# Designing a minibinder against a bacterial acyltransferase

The target is an acyltransferase from a Verrucomicrobiaceae bacterium, and the sequence used here may represent just one domain. Its site lies mainly along a helix, where hydrophobic side chains sit among positively charged arginines and a glutamine.

Target sequence: MIGRLAIHLYRFQIRLRNRIFSSAVRGAFLRFGKGSTIQLPASLWGEARVAIGTKVHIGPDSWIQYLGGEQGDAPVIEIGDGCSLSGGVVITAVSKVTLGQNVLIGRNVHISDHSHEFSDPDVPVMKQGLGNIRPVSIGDGAWIGQGVVICPGAVIGKNAVIGANSVVKGTIPDHSVAVGAPARIVRGPQG

Starting minibinder, 64 residues: MINEKEAYEIFKENGVSDETIEYLLVLARANYKDLQPKIGLPYSEFLEIKVKQALEIIEEEAEQ

The predicted pose of the binder on its target:
Amino acid sequence: MIGRLAIHLYRFQIRLRNRIFSSAVRGAFLRFGKGSTIQLPASLWGEARVAIGTKVHIGPDSWIQYLGGEQGDAPVIEIGDGCSLSGGVVITAVSKVTLGQNVLIGRNVHISDHSHEFSDPDVPVMKQGLGNIRPVSIGDGAWIGQGVVICPGAVIGKNAVIGANSVVKGTIPDHSVAVGAPARIVRGPQG
Amino acid sequence: MINEKEAYEIFKENGVSDETIEYLLVLARANYKDLQPKIGLPYSEFLEIKVKQALEIIEEEAEQ
């Protein structure tokens, strides 16, 4: 069919642009390992504090941003080897967000280690600044379902599975399955 | 050493679309501006390196 060749040629151009973009920007990152790609379009800010391992694939429409100042040289956002982010993923950090190795992130997952302050009833929230700054970690091999929101302070264990559209606020043990808003353990270690 | 016209022709010969070539050249110029004080190469030499790197990627993607 006439349209099949056009689609093939289009896909080739897209793969080429993504790989060349990734090669062109790798030096701006704290680390950007071999074989890793960022698919366009993408929103990237504060990349000098972002460490990306090897063979990491970041799908299109992702937003990766370090929001803090220029001090320090340790990674604030760290994505381990072999991670796959399916697209539309948001990672914004001021202190620390860490993904282990081989983490699978579904589409439109939102990860943040901070929120806005809102304790002063006499000030608009947007003018109260940032608060609730607590590190986030996602263990090796975890599978984060599409549309999941990972809140400040969340600790997701090795090989844990988070069901689609869940909200994770606390600790999810290794090898467990959690679902819901807020997420509750529905399968996994009993103690 | 190469200029941008030569780079363009090389990419056309390798099946790269006009839009993608313009994108690649914009990236090369941007990288050069950011890196020139550190690397000390003339643009024509830098561009040749970037074209060679891009051709390796093109070959890998064409094998699919």

Every structure described here, and every gain, loss or lack of change, is a computed estimate rather than a measurement.

In the starting design, binder helix 2 lays Thr20, Tyr23, Leu24 and Leu27 along a target surface formed by Leu16, Arg17, Ile20, Phe21, Ala24 and the loop residue Leu40. The preceding binder loop hydrogen-bonds to target Gln13, and binder Glu19 pairs with target Arg17. Binder helix 3 adds packing through Ile57 and Ile58, while its glutamates form salt bridges with target Arg15 and Arg19. This design is the first lead, and each candidate is built from the current lead and compared with it.

## 1. Ser17Phe and Glu61Arg

With Ser17Phe and Glu61Arg, the candidate is less likely to bind, by the model. In the current lead, loop residue Ser17 hydrogen-bonds to target Gln13, and Glu61 in helix 3 forms salt bridges with target Arg15 and Arg19. The candidate has no reliable predicted pose, so its contacts are unknown. Phenylalanine lacks the serine hydroxyl, and arginine brings positive charge to an already positive patch, so either could be responsible.

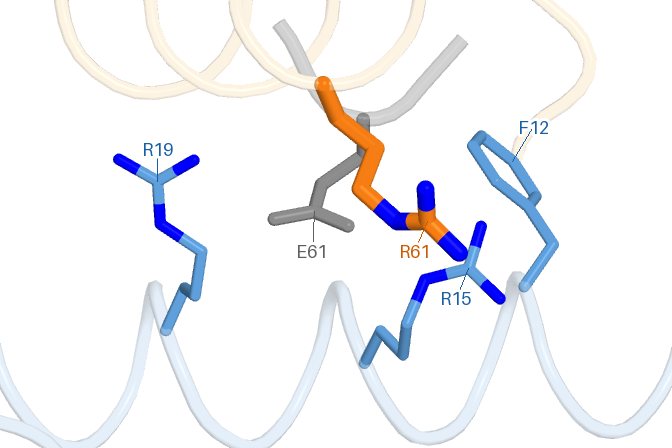
Glu61Arg laid onto the earlier design's pose, with the old side chain in gray, the new one in orange, and target Phe12, Arg15 and Arg19 in blue. Here and below, any dashes link polar atoms that lie close in one sampled model; a bond that most other predictions lack is treated as absent in the text.

## 2. Tyr23Leu and Leu27Trp

Tyr23Leu and Leu27Trp, both in helix 2, lower the modelled likelihood of binding. Binder Tyr23 rests against target Arg17, Phe21 and Leu40, and binder Leu27 against target Ile20 and Ala24. The model cannot place the candidate with confidence. Moving the aromatic bulk one turn along the helix may leave a gap at the first position and crowd the second.

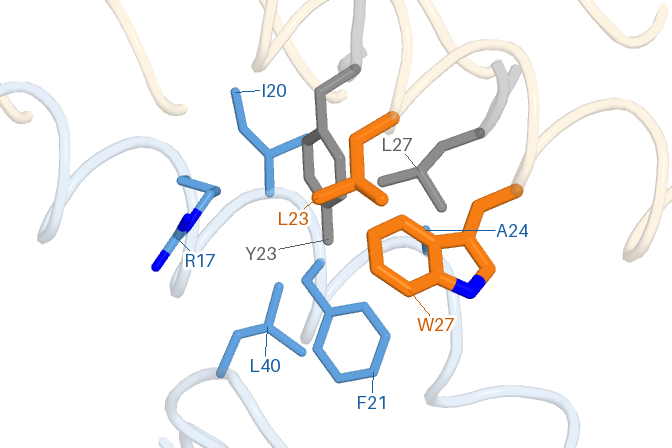
Tyr23Leu and Leu27Trp with target Arg17, Ile20, Phe21, Ala24 and Leu40.

## 3. Tyr23Phe and Ile57Arg

Combining Tyr23Phe with Ile57Arg makes binding less likely in the model. The first substitution removes only a hydroxyl from the ring that meets target Arg17, Phe21 and Leu40. The second puts a positive charge in helix 3, where isoleucine lies against target Arg19 and Ile20. Repulsion from that target arginine is plausible, but the new pose is uncertain and the pair does not separate the two effects.

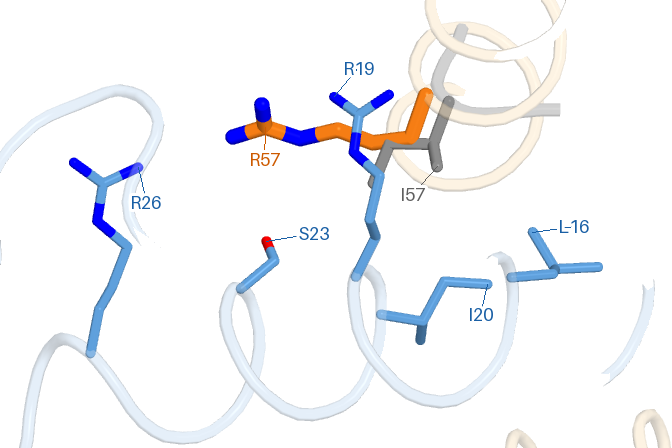
Ile57Arg overlaid on the earlier pose, with target Leu16, Arg19, Ile20, Ser23 and Arg26.

## 4. Leu24Lys and Glu61Asp

The candidate carrying Leu24Lys and Glu61Asp is predicted to be less likely to bind. Binder Leu24, in helix 2, makes a hydrophobic contact with target Ile20, an awkward neighbor for a charged lysine. Aspartate keeps the charge of binder Glu61 but is one methylene shorter, and may reach target Arg15 and Arg19 less easily. No dependable pose emerges to confirm either explanation.

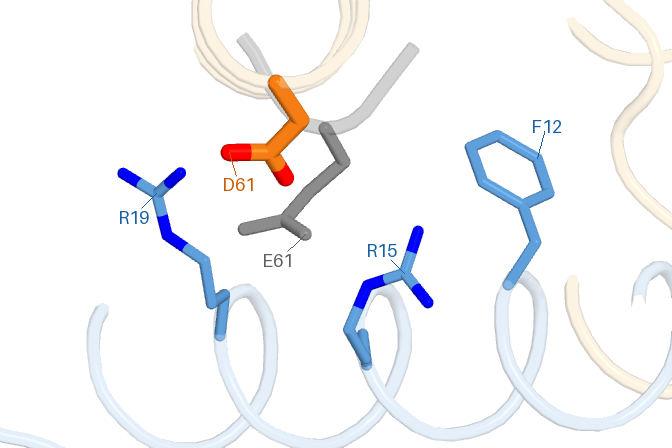
Glu61Asp superimposed on the earlier pose, beside target Phe12, Arg15 and Arg19.

## 5. Asn31Phe and Gln64Phe

Asn31Phe and Gln64Phe together reduce the computed chance of binding. Binder Asn31, in helix 2, touches target Ala24 and hydrogen-bonds to its backbone, while the binder's terminal Gln64 only grazes target Arg15. The candidate's placement is unresolved. A phenyl ring cannot supply the asparagine's hydrogen bond, which may account for part of the loss.

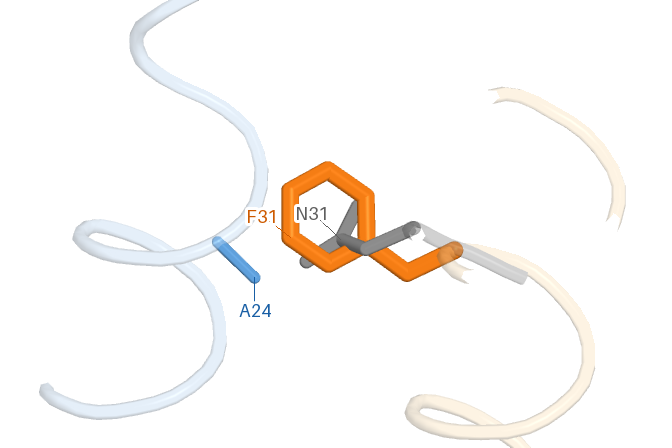
Asn31Phe beside target Ala24.

## 6. Ser17Phe and Ile57Met

Ser17Phe returns with Ile57Met, and the model judges the result less likely to bind. The binder again loses the serine hydroxyl near target Gln13, and flexible methionine replaces the branched isoleucine against target Arg19 and Ile20. The new contacts cannot be read reliably. Both candidates containing Ser17Phe fall behind, which casts suspicion on it, although neither tests it alone.

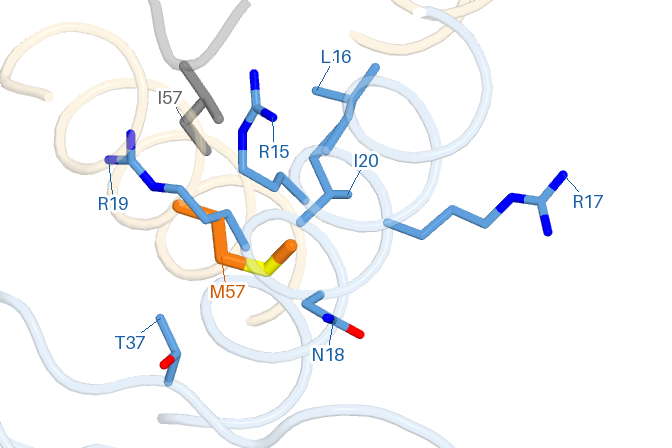
Ile57Met laid onto the earlier pose, among target residues including Leu16, Arg19 and Ile20.

## 7. Gln64Arg

The single substitution Gln64Arg makes the design more likely to bind, by the model. Where the terminal glutamine scarcely reaches target Arg15, the new arginine sits close to it. Like charges ordinarily repel, so this contact does not explain the gain. The candidate becomes the current lead, and Arg64 is carried forward.

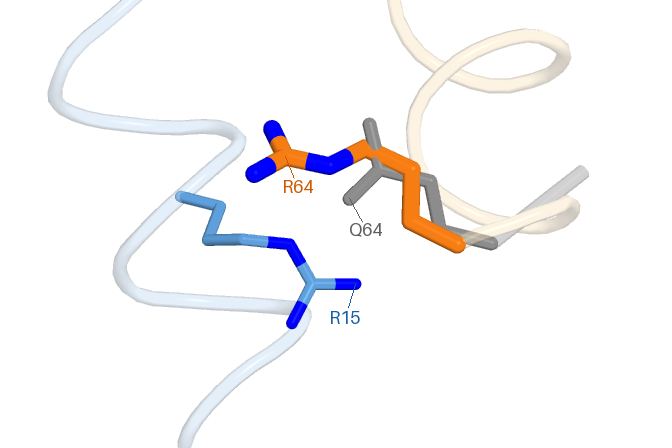
Gln64Arg beside target Arg15.

## 8. Leu27Val and Asn31Lys

After Leu27Val and Asn31Lys, predicted binding is less likely than for the current lead. Binder Leu27 covers target Ile20 and Ala24, and the shorter valine may not span them. Lysine replaces the compact amide that hydrogen-bonds to the backbone of target Ala24 with a long, charged chain. Either could loosen this end of helix 2 from the target, though the model settles on no clear pose.

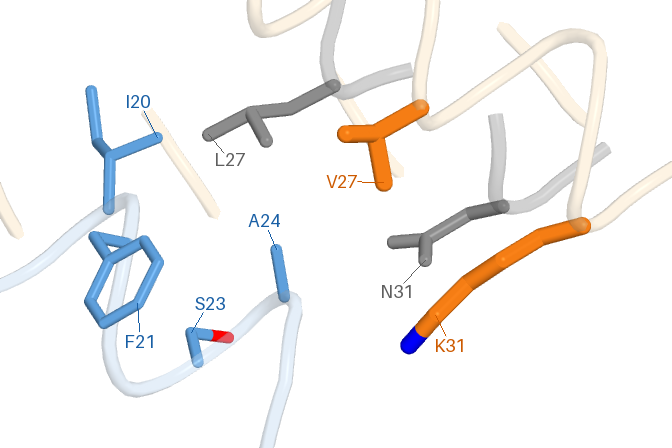
Leu27Val and Asn31Lys with target Ile20, Phe21, Ser23 and Ala24.

## 9. Ile57Tyr

Ile57Tyr alone leaves the candidate far less likely to bind in the model. The binder's isoleucine fits against target Arg19 and Ile20, whereas the tyrosine variant cannot be positioned reliably. Here the loss belongs to one substitution. Arginine and methionine at this position also appear in unfavorable candidates, suggesting that the space suits a compact, branched side chain better than a longer one.

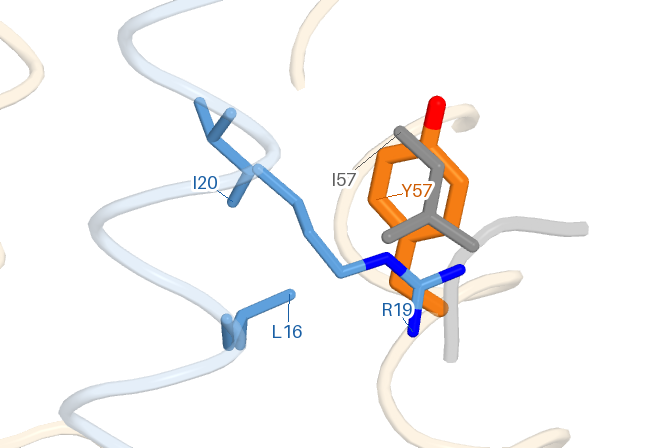
Ile57Tyr with target Leu16, Arg19 and Ile20.

## 10. Glu60Asp and Glu61Thr

With Glu60Asp and Glu61Thr, the modelled likelihood of binding falls sharply. Binder Glu60 forms a salt bridge with target Arg19. Binder Glu61 pairs with target Arg15 and Arg19 and also lies against them and target Phe12. Shortening one acid and removing the other probably disrupts this network, but the candidate's pose is too uncertain to show how.

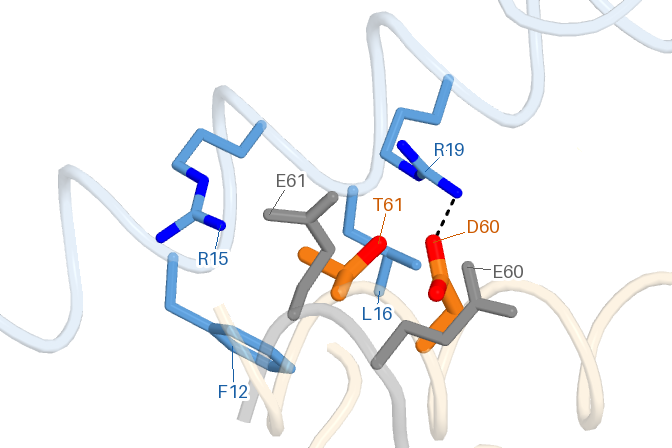
Glu60Asp and Glu61Thr with target Phe12, Arg15, Leu16 and Arg19.

## 11. Gly15Asp and Ile58Val

Gly15Asp and Ile58Val yield a candidate that the model finds more likely to bind. In the binder loop, aspartate keeps the backbone hydrogen bond that glycine makes to target Gln13. In helix 3, valine touches target Leu16 as isoleucine does. These unchanged contacts leave the gain unexplained, although an added negative charge may suit the arginine-rich site. Both substitutions join Arg64 in the current lead.

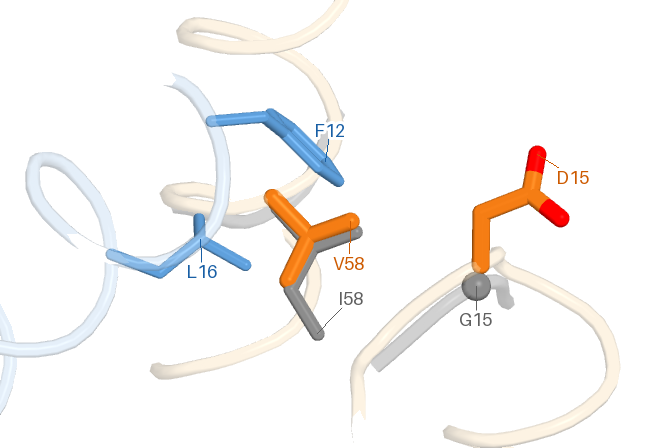
Gly15Asp and Ile58Val with target Phe12 and Leu16.

## 12. Asn31Glu and Glu60Arg

The pair Asn31Glu and Glu60Arg makes predicted binding much less likely. Unlike asparagine, a charged glutamate side chain cannot donate a hydrogen bond to the backbone of target Ala24. At binder position 60, arginine replaces a salt-bridge partner of target Arg19 with a like charge. Both are plausible costs, with no trustworthy pose to distinguish them.

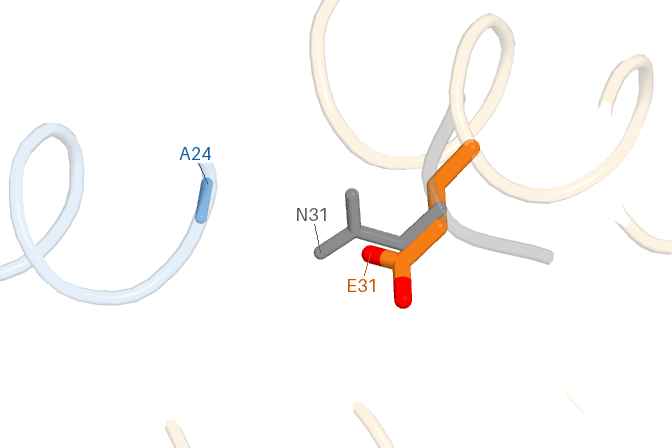
Asn31Glu beside target Ala24.

## 13. Asp15Thr and Thr20Tyr

Asp15Thr with Thr20Tyr is far less likely to bind, by the model. Binder Asp15 meets target Gln13 through a backbone hydrogen bond, which threonine could in principle retain. Binder Thr20, in helix 2, hydrogen-bonds to target Gln13 and Arg17 while nestling against the latter. A tyrosine ring may be too large there, but the substitution is not isolated and the new arrangement is undetermined.

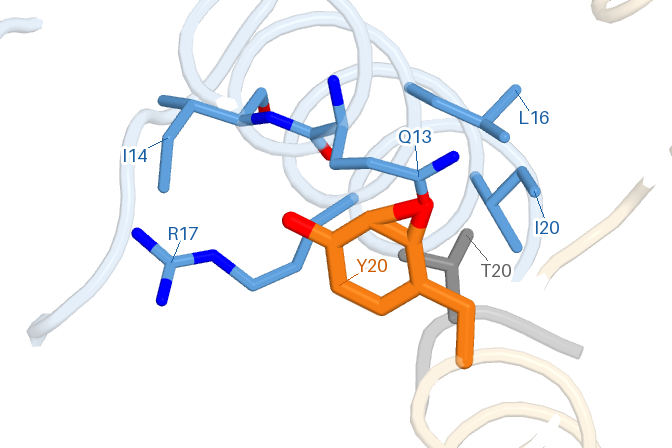
Thr20Tyr with target Gln13, Ile14, Leu16, Arg17 and Ile20.

## 14. Leu24Gln and Glu61Asp

When Leu24Gln accompanies Glu61Asp, the computed chance of binding drops steeply. As in candidate 4, a polar side chain replaces the leucine against target Ile20, and the acid facing target Arg15 and Arg19 is shortened. Again no convincing pose results. Because these binder positions change together both times, the cause could be lost hydrophobic contact, lost reach or both.

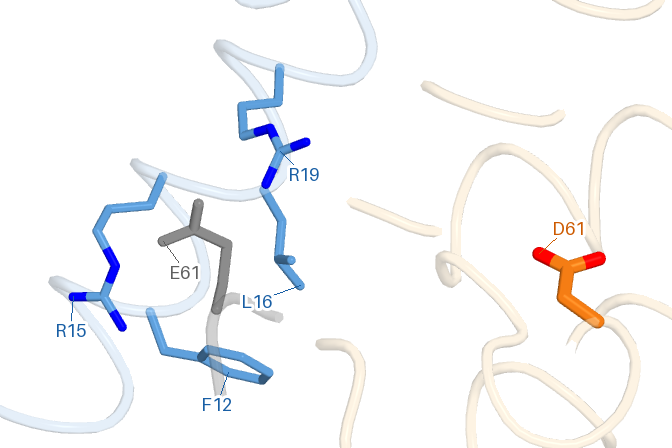
Glu61Asp overlaid on the earlier pose, with target Phe12, Arg15, Leu16 and Arg19.

## 15. Glu22Gln and Tyr23Phe

Glu22Gln and Tyr23Phe, neighbors in helix 2, make the candidate far more likely to bind in the model. Binder position 22 has no consistent target contact before or after. Phenylalanine meets the same target residues as tyrosine: Arg17, Phe21 and Leu40. This largely hydrophobic patch may prefer a ring without a hydroxyl, but the contacts do not establish which substitution matters. Both enter the current lead. In hindsight, Ile57Arg looks the likelier source of the loss in candidate 3.

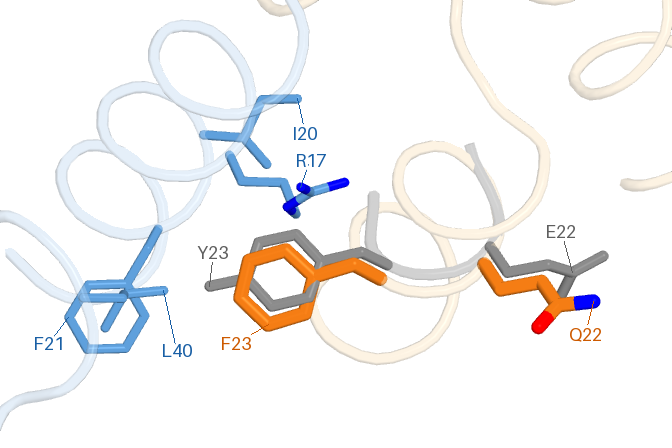
Glu22Gln and Tyr23Phe with target Arg17, Ile20, Phe21 and Leu40.

## 16. Asn14Lys and Ala62Leu

Asn14Lys and Ala62Leu leave the predicted likelihood of binding about the same. Binder position 14, in helix 1, only brushes target Phe12 with either side chain. Position 62, in helix 3, rests on that same ring as either alanine or leucine. The added bulk brings no evident benefit in this pairing, and neither substitution is kept.

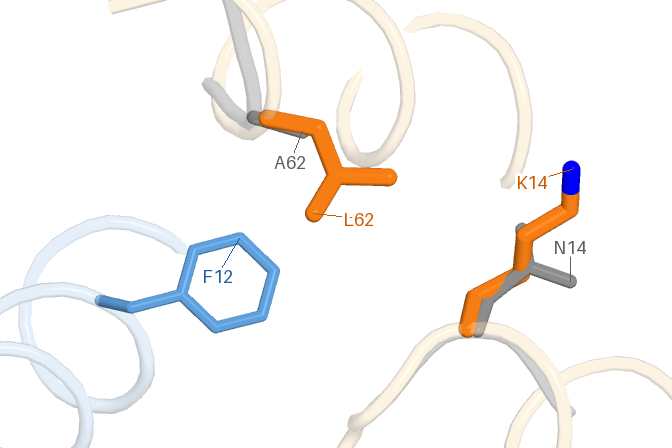
Asn14Lys and Ala62Leu with target Phe12.

## 17. Val26Arg and Asn31Leu

With Val26Arg and Asn31Leu in helix 2, binding becomes less likely, by the model. Neither valine nor arginine at binder position 26 makes a lasting target contact. Binder Leu31 lies against target Ala24 but lacks the asparagine's hydrogen bond to its backbone. Losing that bond is a reasonable explanation, consistent with the other replacements of Asn31, though each comes with a second substitution. The current lead stands.

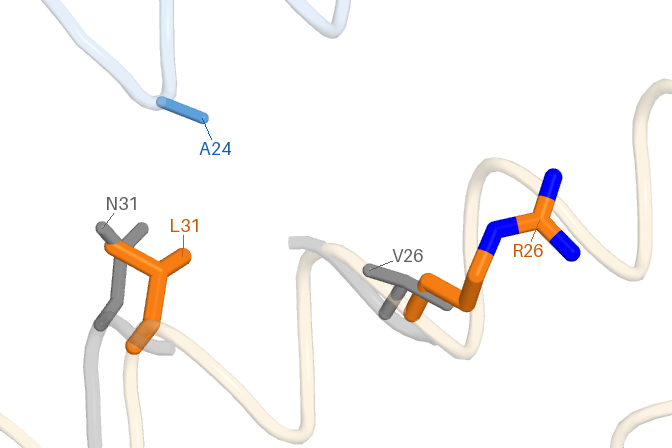
Val26Arg and Asn31Leu with target Ala24.

## The resulting design and what the target favors

The best design overall is candidate 15, which carries Gly15Asp, Glu22Gln, Tyr23Phe, Ile58Val and Gln64Arg. By the model, it is far more likely to bind than the starting design, and its interface is predicted with confidence.

Final sequence: MINEKEAYEIFKENDVSDETIQFLLVLARANYKDLQPKIGLPYSEFLEIKVKQALEIVEEEAER

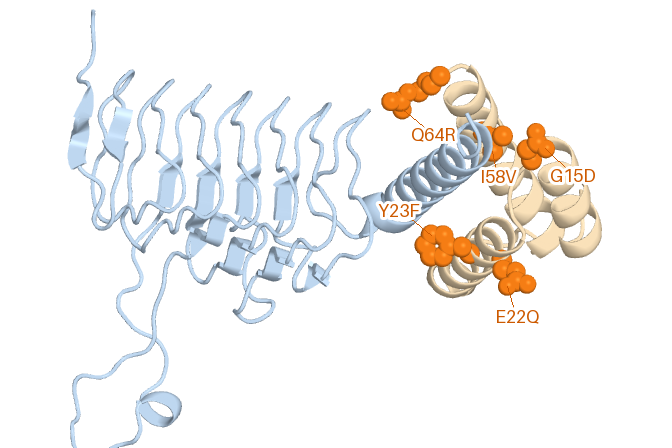
The whole final complex, with the target in pale blue, the binder in pale orange, and side chains that differ from the start as orange spheres.

The predictions favor a closely fitted hydrophobic center. On binder helix 2, this means Phe23 against target Arg17, Phe21 and Leu40, with leucines at binder positions 24 and 27 over target Ile20. Compact, branched side chains complete it: binder Val16 and Val58 meet target Leu16, and binder Ile57 meets target Arg19.

Around that center, they favor small hydrogen-bonding groups and full-length acids. Binder Ser17 and Thr20 engage target Gln13, and binder Asn31 reaches the backbone of target Ala24. Binder Glu19 pairs with target Arg17, binder Glu60 with target Arg19, and binder Glu61 with both target Arg15 and Arg19. The binder's terminal Arg64 is also favored, for reasons its contacts do not reveal.

The clearest substitution to avoid is tyrosine at binder position 57. On the less direct evidence of paired substitutions, the predictions also discourage large rings at binder positions 17 and 20, polar residues at 24, a change of size at 27, replacement of Asn31, and shorter or positively charged side chains at 60 and 61.